# A nanobody against Traorella bis(5'-nucleosyl)-tetraphosphatase

Target, bis(5'-nucleosyl)-tetraphosphatase from Traorella: MEKSCGIILYTNIERKRYYLLIKDERGKIGFPKGHIEKNETELECALRETWEETSIMPDINSKFYKQIQYRLPNGSIKHVVYYLGYFEKQVPTHQQGYEHFEYLLLTYQEAIRALTHDNTKKILLDAESYLNQGWHYSF

Starting nanobody, numbered sequentially along the chain: QVQLQESGGGLVQAGGSLRLSCAVSGILVSETINYWYRQAPGKQRELVAIIFPKGTEYYADSAKGRFTISRDNTKNTVYLQMDNLKPEDTAVYYCNAIIDRDDYWGQGTQVTVSS

Co-folded model of the target and the binder:
Amino acid sequence: MEKSCGIILYTNIERKRYYLLIKDERGKIGFPKGHIEKNETELECALRETWEETSIMPDINSKFYKQIQYRLPNGSIKHVVYYLGYFEKQVPTHQQGYEHFEYLLLTYQEAIRALTHDNTKKILLDAESYLNQGWHYSF
Amino acid sequence: QVQLQESGGGLVQAGGSLRLSCAVSGILVSETINYWYRQAPGKQRELVAIIFPKGTEYYADSAKGRFTISRDNTKNTVYLQMDNLKPEDTAVYYCNAIIDRDDYWGQGTQVTVSS
Repeated sequence: MEKSCGIILYTNIERKRYYLLIKDERGKIGFPKGHIEKNETELECALRETWEETSIMPDINSKFYKQIQYRLPNGSIKHVVYYLGYFEKQVPTHQQGYEHFEYLLLTYQEAIRALTHDNTKKILLDAESYLNQGWHYSF
Repeated sequence: QVQLQESGGGLVQAGGSLRLSCAVSGILVSETINYWYRQAPGKQRELVAIIFPKGTEYYADSAKGRFTISRDNTKNTVYLQMDNLKPEDTAVYYCNAIIDRDDYWGQGTQVTVSS
């Protein structure tokens, strides 16, 4: 079983919500994420991978937690967990020694079209819905 | 019961130093992600620094080169050493600890930097 952890990053600019997506060298667009390390919690992994890939230190929304599972070609199960994090006035860049990404700061409608995989589109929809209905999902 | 209590704030002249402490009980700081935040009057809360269980440190641009986050696992305490303080560092400083899906906050300590 493989497990990766990531964060859906959002910010507000002039009272409009934007999501930060990353584009890798193969042109795939998604959220920052990476493999969990030994003795690392899911949230520690998510924050570490986000920092390594974007240099962003987000404010975590502890109530948002979503999982994706799918089968890899070798027959093993891949497990990905996502948190939701707010950031402000931070410019994304990669840490030294890590993959260079193109960074996309997009509205919901732009982001939903740009994401490469349907399972990440579903997670973004969940995040957008969660943020739009704050009191409802508080209880 | 989990409790976080900040201390070490106060009034200091510009260019001076302060060391903030966040004493933690009820959880082990060695197993938490610890944040320092600050909030000036009329402004949004601002992230200052993070320390991870493995000891990795991260700093906001406003803090780099002047502030140092650290942890003493035997005293179960997180620190923020603040050097070369400026009037714009005036704020209430909060510590925060995250473990699993729970987060815990201190009450804050006032730092005031005079010209």

All structures and binding effects here are computed and would need confirming by experiment.

## Positions across the binder's three loops

Q: The starting binder is the template. It has no reliable modelled placement, so CDR2 residue Tyr59 has no known partner. Is p.Tyr59Phe bad news for binding?

A: Yes, bad news in the prediction. The mutant loses a hydroxyl and also lacks a reliable placement, so contacts cannot explain the decline.

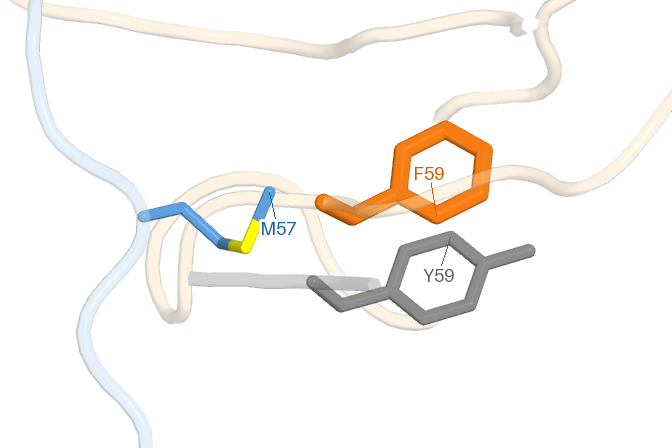
Binder p.Tyr59Phe with target Met57, showing the old side chain in gray, the new in orange and target residues in blue. Dashes in these pictures mark polar contacts in a single prediction; the discussion ignores those that don't recur across predictions.

Q: The binder's Asp100 and Arg101, in CDR3, have no established contacts. Is p.Asp100Leu with p.Arg101Met harmful or helpful?

A: Harmful, the prediction suggests. Two charged side chains become hydrophobic and the docking stays uncertain. Neither substitution can be blamed individually.

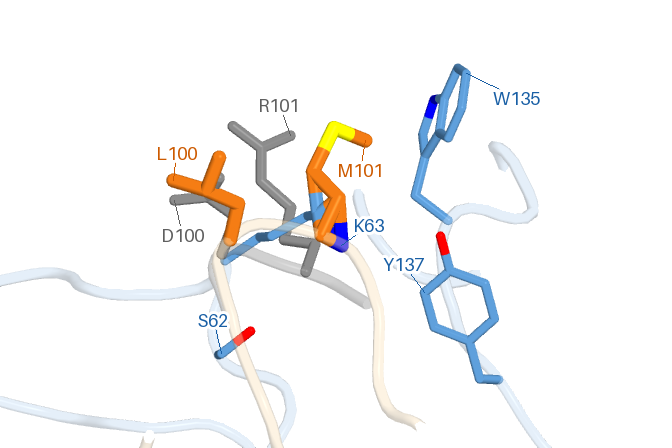
Binder p.Asp100Leu and p.Arg101Met with target Ser62, Lys63, Trp135 and Tyr137, the old binder overlaid on the new pose.

Q: The partners of binder Ile50 and Tyr59, in CDR2, are unknown. Does p.Ile50Phe with p.Tyr59Phe raise, lower or preserve binding?

A: It lowers predicted binding, and no clear interface appears. Since p.Tyr59Phe is unfavorable alone, the effect of Phe50 remains open.

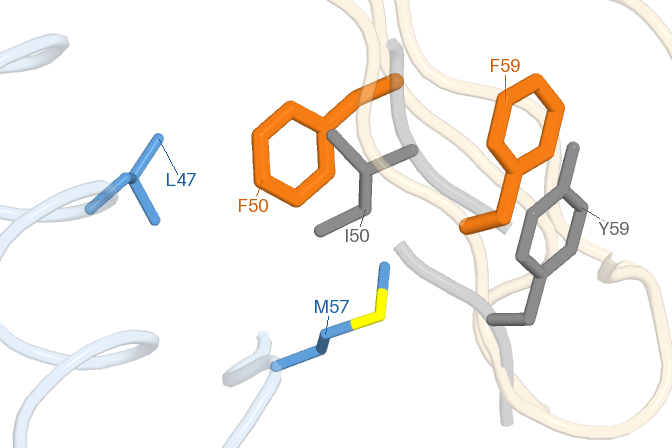
Binder p.Ile50Phe and p.Tyr59Phe with target Leu47 and Met57.

Q: Binder Ile33, in CDR1, has no assignable contacts. Does the p.Ile33Pro mutant outperform the template?

A: No, it is predicted to underperform, with its position still unresolved. Proline restricts the backbone and removes a hydrogen-bond donor, but no contacts show whether that matters here.

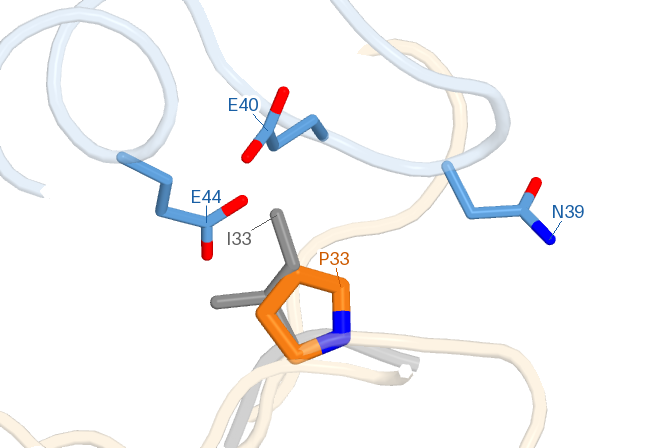
Binder p.Ile33Pro with target Asn39, Glu40 and Glu44, the old binder overlaid on the new pose.

Q: Neither Lys54 nor Tyr58, in the binder's CDR2, has a defined partner. Is p.Lys54Gln with p.Tyr58Ser bad news?

A: Yes, modelled binding declines. A positive charge and an aromatic ring go together, and no trustworthy complex shows which loss counts.

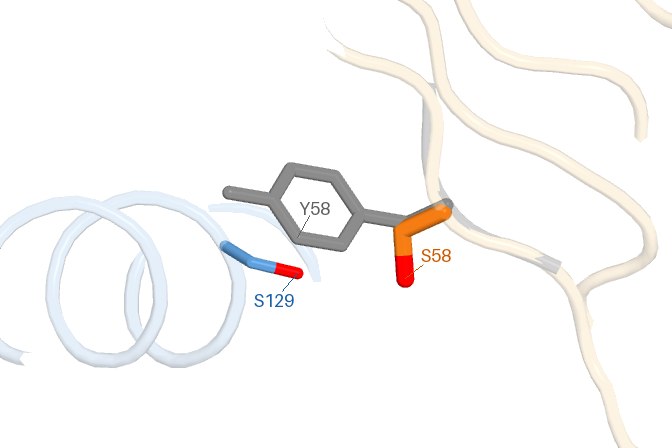
Binder p.Tyr58Ser with target Ser129, the old binder overlaid on the new pose.

Q: Binder Ile33 in CDR1 and Asp103 in CDR3 lack known contacts. Is p.Ile33Trp with p.Asp103Tyr harmful or helpful?

A: Harmful, by the computed estimate. The two large aromatic side chains leave the docking unsettled, and their effects cannot be separated.

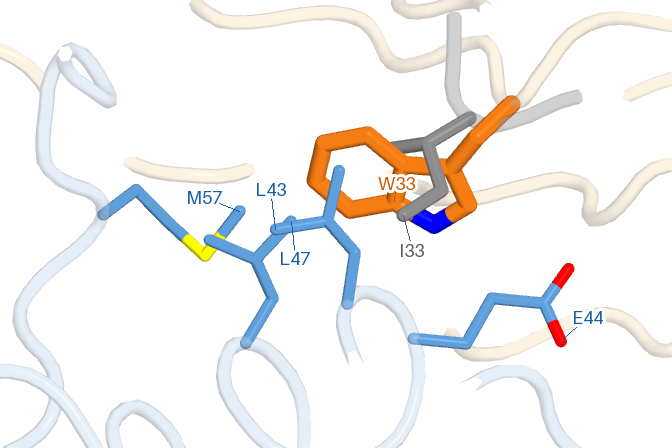
Binder p.Ile33Trp with target Leu43, Glu44, Leu47 and Met57.

## CDR2 and neighboring CDR1

Q: What binder Phe52 touches in CDR2's surroundings is uncertain. Does p.Phe52Trp raise, lower or preserve binding?

A: It lowers expected binding. The larger ring may be harder to accommodate, though there is no dependable structure to check.

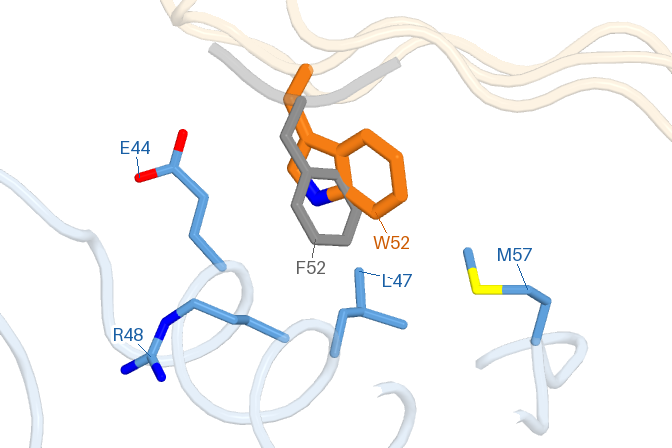
Binder p.Phe52Trp with target Glu44, Leu47, Arg48 and Met57.

Q: Binder Tyr58 has no established partner. Does a mutant carrying only p.Tyr58Ser outperform the template?

A: No, it underperforms in the prediction and finds no definite site. Serine keeps a hydroxyl, so the lost ring may be what matters.

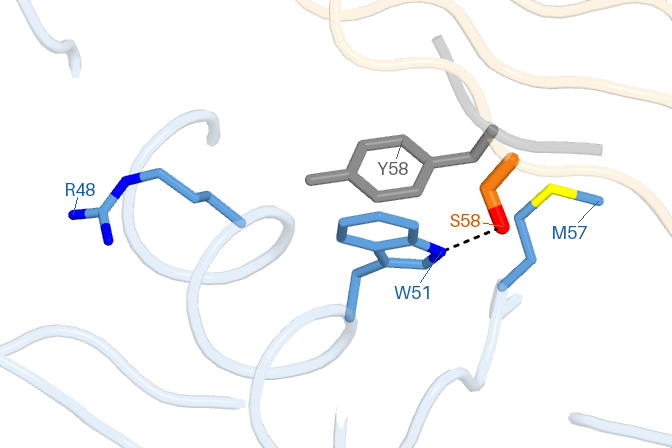
Binder p.Tyr58Ser with target Arg48, Trp51 and Met57.

Q: With the contacts of binder Ile33 and Tyr58 unresolved, is p.Ile33Tyr with p.Tyr58Arg bad news?

A: Yes, binding is predicted to suffer. CDR1 gains a ring while CDR2 trades one for a charge, but the placement is too doubtful to implicate either.

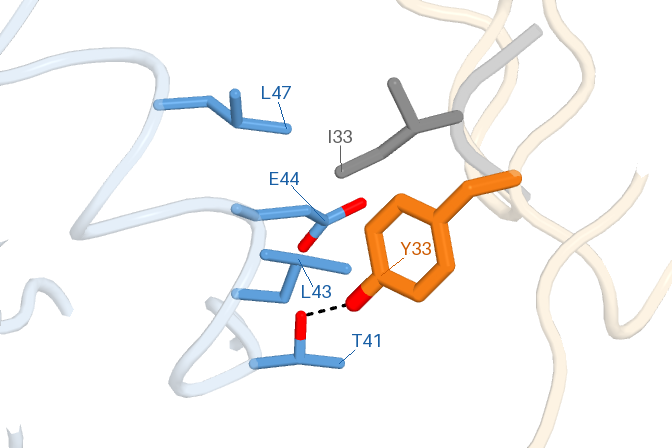
Binder p.Ile33Tyr with target Thr41, Leu43, Glu44 and Leu47.

Q: Again at binder Tyr58, whose partners are unknown, is p.Tyr58Gly harmful or helpful?

A: Harmful, according to the model, and no firm interface forms. As with serine, removing the aromatic surface is a plausible cause.

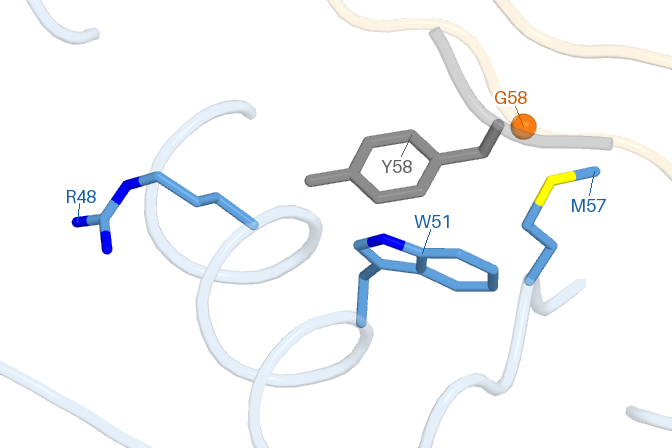
Binder p.Tyr58Gly with target Arg48, Trp51 and Met57.

Q: Binder Pro53, in CDR2, has no identifiable contacts. Does p.Pro53Arg raise, lower or preserve binding?

A: It raises predicted binding, and this mutant becomes the template. A defined interface now appears. Arg53 forms a salt bridge with target Glu44, hydrogen-bonds to the backbone of target Asn39, and rests against target Thr41 and Glu44. Its own backbone also hydrogen-bonds to that glutamate.

A long, positive side chain probably suits this acidic patch, where a target loop enters a helix. Replacing proline also frees a backbone NH, which may contribute.

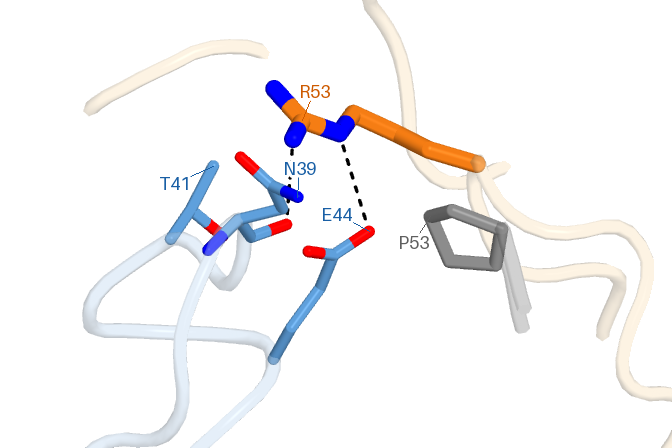
Binder p.Pro53Arg with target Asn39, Thr41 and Glu44.

## CDR3 and the other loops

Q: In the binder's CDR3, Ile98 lies against target Leu43, while Ile99 makes no consistent contact. Does the mutant with p.Ile98Lys and p.Ile99Thr outperform the template?

A: Yes, by a large predicted margin, and it becomes the template. Lys98 keeps the contact with target Leu43, adds one with target Ile60 and hydrogen-bonds to that residue's backbone. Thr99 only grazes target Leu43 and Ser62.

Neighboring binder Asp100 now touches target Glu42 and hydrogen-bonds to its backbone, despite their like charges. Binder Phe52 loses contact with target Glu44, and binder Arg53 loses its backbone bond to it.

Lysine may fit because its hydrocarbon stem preserves packing while its amine reaches a backbone carbonyl. The loop may also seat better, though neither substitution is tested alone.

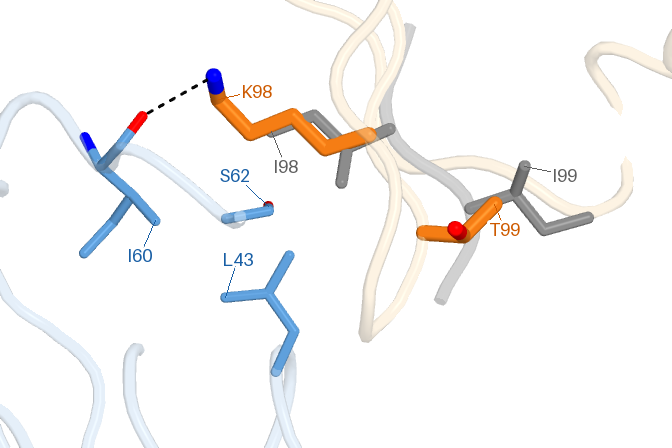
Binder p.Ile98Lys and p.Ile99Thr with target Leu43, Ile60 and Ser62.

Q: Binder Ile33, in CDR1, now sits against target Leu43 and Glu44. Is p.Ile33Val bad news?

A: No, it is predicted to be neither good nor bad, and the template keeps Ile33. Valine touches the same residues, suggesting that isoleucine's extra carbon adds little.

Elsewhere, binder Phe52 trades target Met57 for Glu44, binder Arg53 regains its backbone bond to target Glu44, and binder Gln44 meets target Tyr86. These shifts bring no clear net benefit.

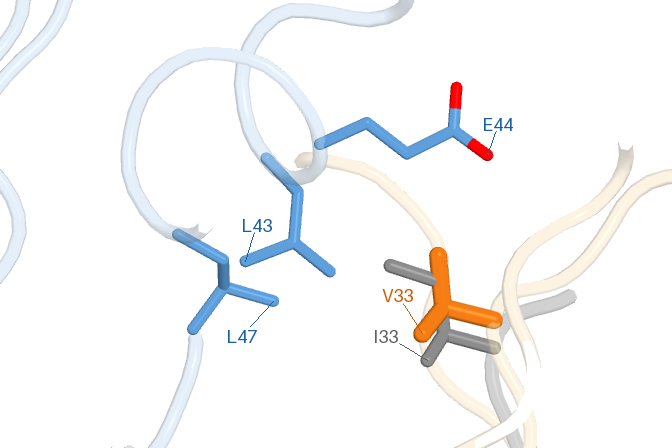
Binder p.Ile33Val with target Leu43, Glu44 and Leu47.

Q: Binder Asp100, in CDR3, hydrogen-bonds to target Thr41 and the backbones of target Glu42 and Leu43. It lies against the negatively charged Glu42, and its own backbone bonds to target Tyr83. Is p.Asp100Lys harmful or helpful?

A: Very harmful in the prediction, so Asp100 stays. The mutant can no longer be placed reliably on the target.

Aspartate probably caps the start of the target helix, accepting hydrogen bonds from exposed backbone NH groups. Lysine's side chain cannot do this, and any attraction to Glu42 apparently fails to compensate. The earlier Leu100 could not cap it either, although that mutant carries a second substitution.

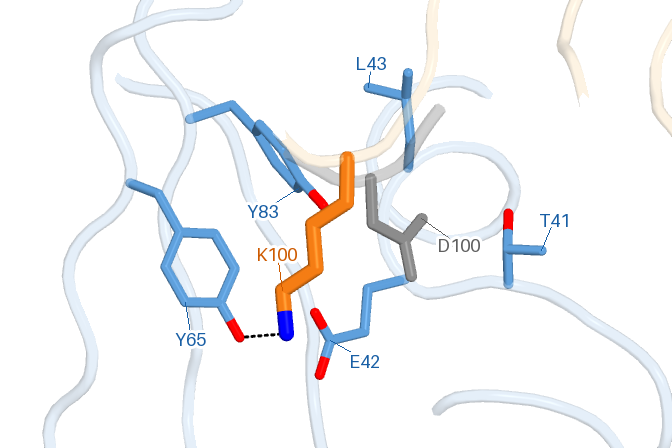
Binder p.Asp100Lys with target Thr41, Glu42, Leu43, Tyr65 and Tyr83.

Q: Binder Leu28 in CDR1 has no lasting target contact, while Tyr58 in CDR2 rests on target Trp51 and Met57. Does p.Leu28Ser with p.Tyr58Trp raise, lower or preserve binding?

A: It raises modelled binding, and both substitutions are kept. Ser28 also has no lasting contact, and Trp58 touches the same two residues as tyrosine.

The broader ring may cover this hydrophobic patch better, consistent with the earlier declines for serine and glycine at position 58. The unchanged partners do not establish that, and Ser28 could contribute indirectly.

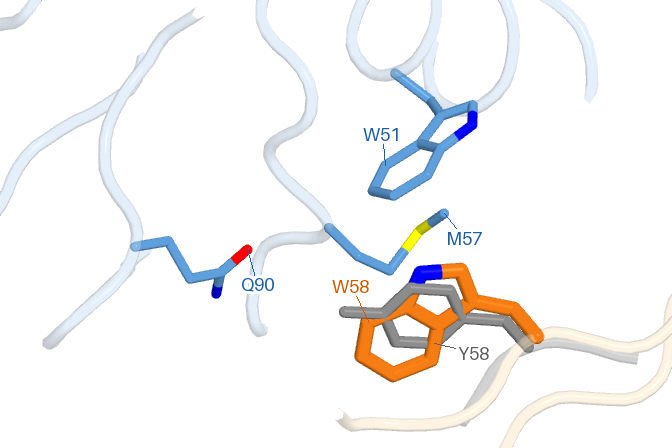
Binder p.Tyr58Trp with target Trp51, Met57 and Gln90.

## What the target wants

The best design carries p.Leu28Ser, p.Pro53Arg, p.Tyr58Trp, p.Ile98Lys and p.Ile99Thr. Its modelled interface is reliable, and it is predicted to bind far better than the starting nanobody.

Its sequence: QVQLQESGGGLVQAGGSLRLSCAVSGISVSETINYWYRQAPGKQRELVAIIFRKGTEWYADSAKGRFTISRDNTKNTVYLQMDNLKPEDTAVYYCNAKTDRDDYWGQGTQVTVSS

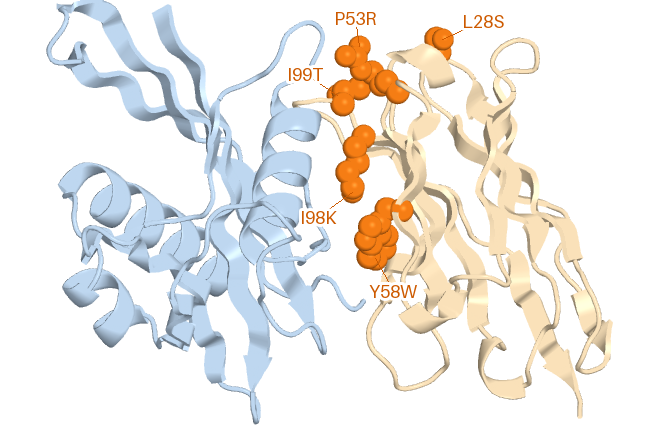
The final complex, with the target pale blue, the binder pale orange and side chains that differ from the start as orange spheres.

Around the start of the target's Glu42 helix, the predictions favor a short hydrogen-bond acceptor, Asp, at binder position 100. They favor positively charged Arg53 facing target Glu44, and a branched hydrophobic residue, Ile or Val, at position 33 against target Leu43. In CDR3 they favor Lys98 paired with Thr99, which in the final model bond to the target's Ile60 backbone and Ser62, respectively.

The target's hydrophobic patch of Leu47, Trp51 and Met57 appears to suit a large aromatic at binder position 58, alongside binder Leu47, Ile50 and Phe52. Further support comes from binder Tyr37 bonding to target Asp59, binder Arg45 bonding to the backbone of target Tyr137, and binder Arg101 lying against target Tyr65.

The predictions argue most strongly against reversing the charge at binder position 100, even beside an acidic target residue. More tentatively, because these mutants lack reliable structures, they disfavor small residues at 58, proline at 33, tryptophan at 52 and phenylalanine at 59.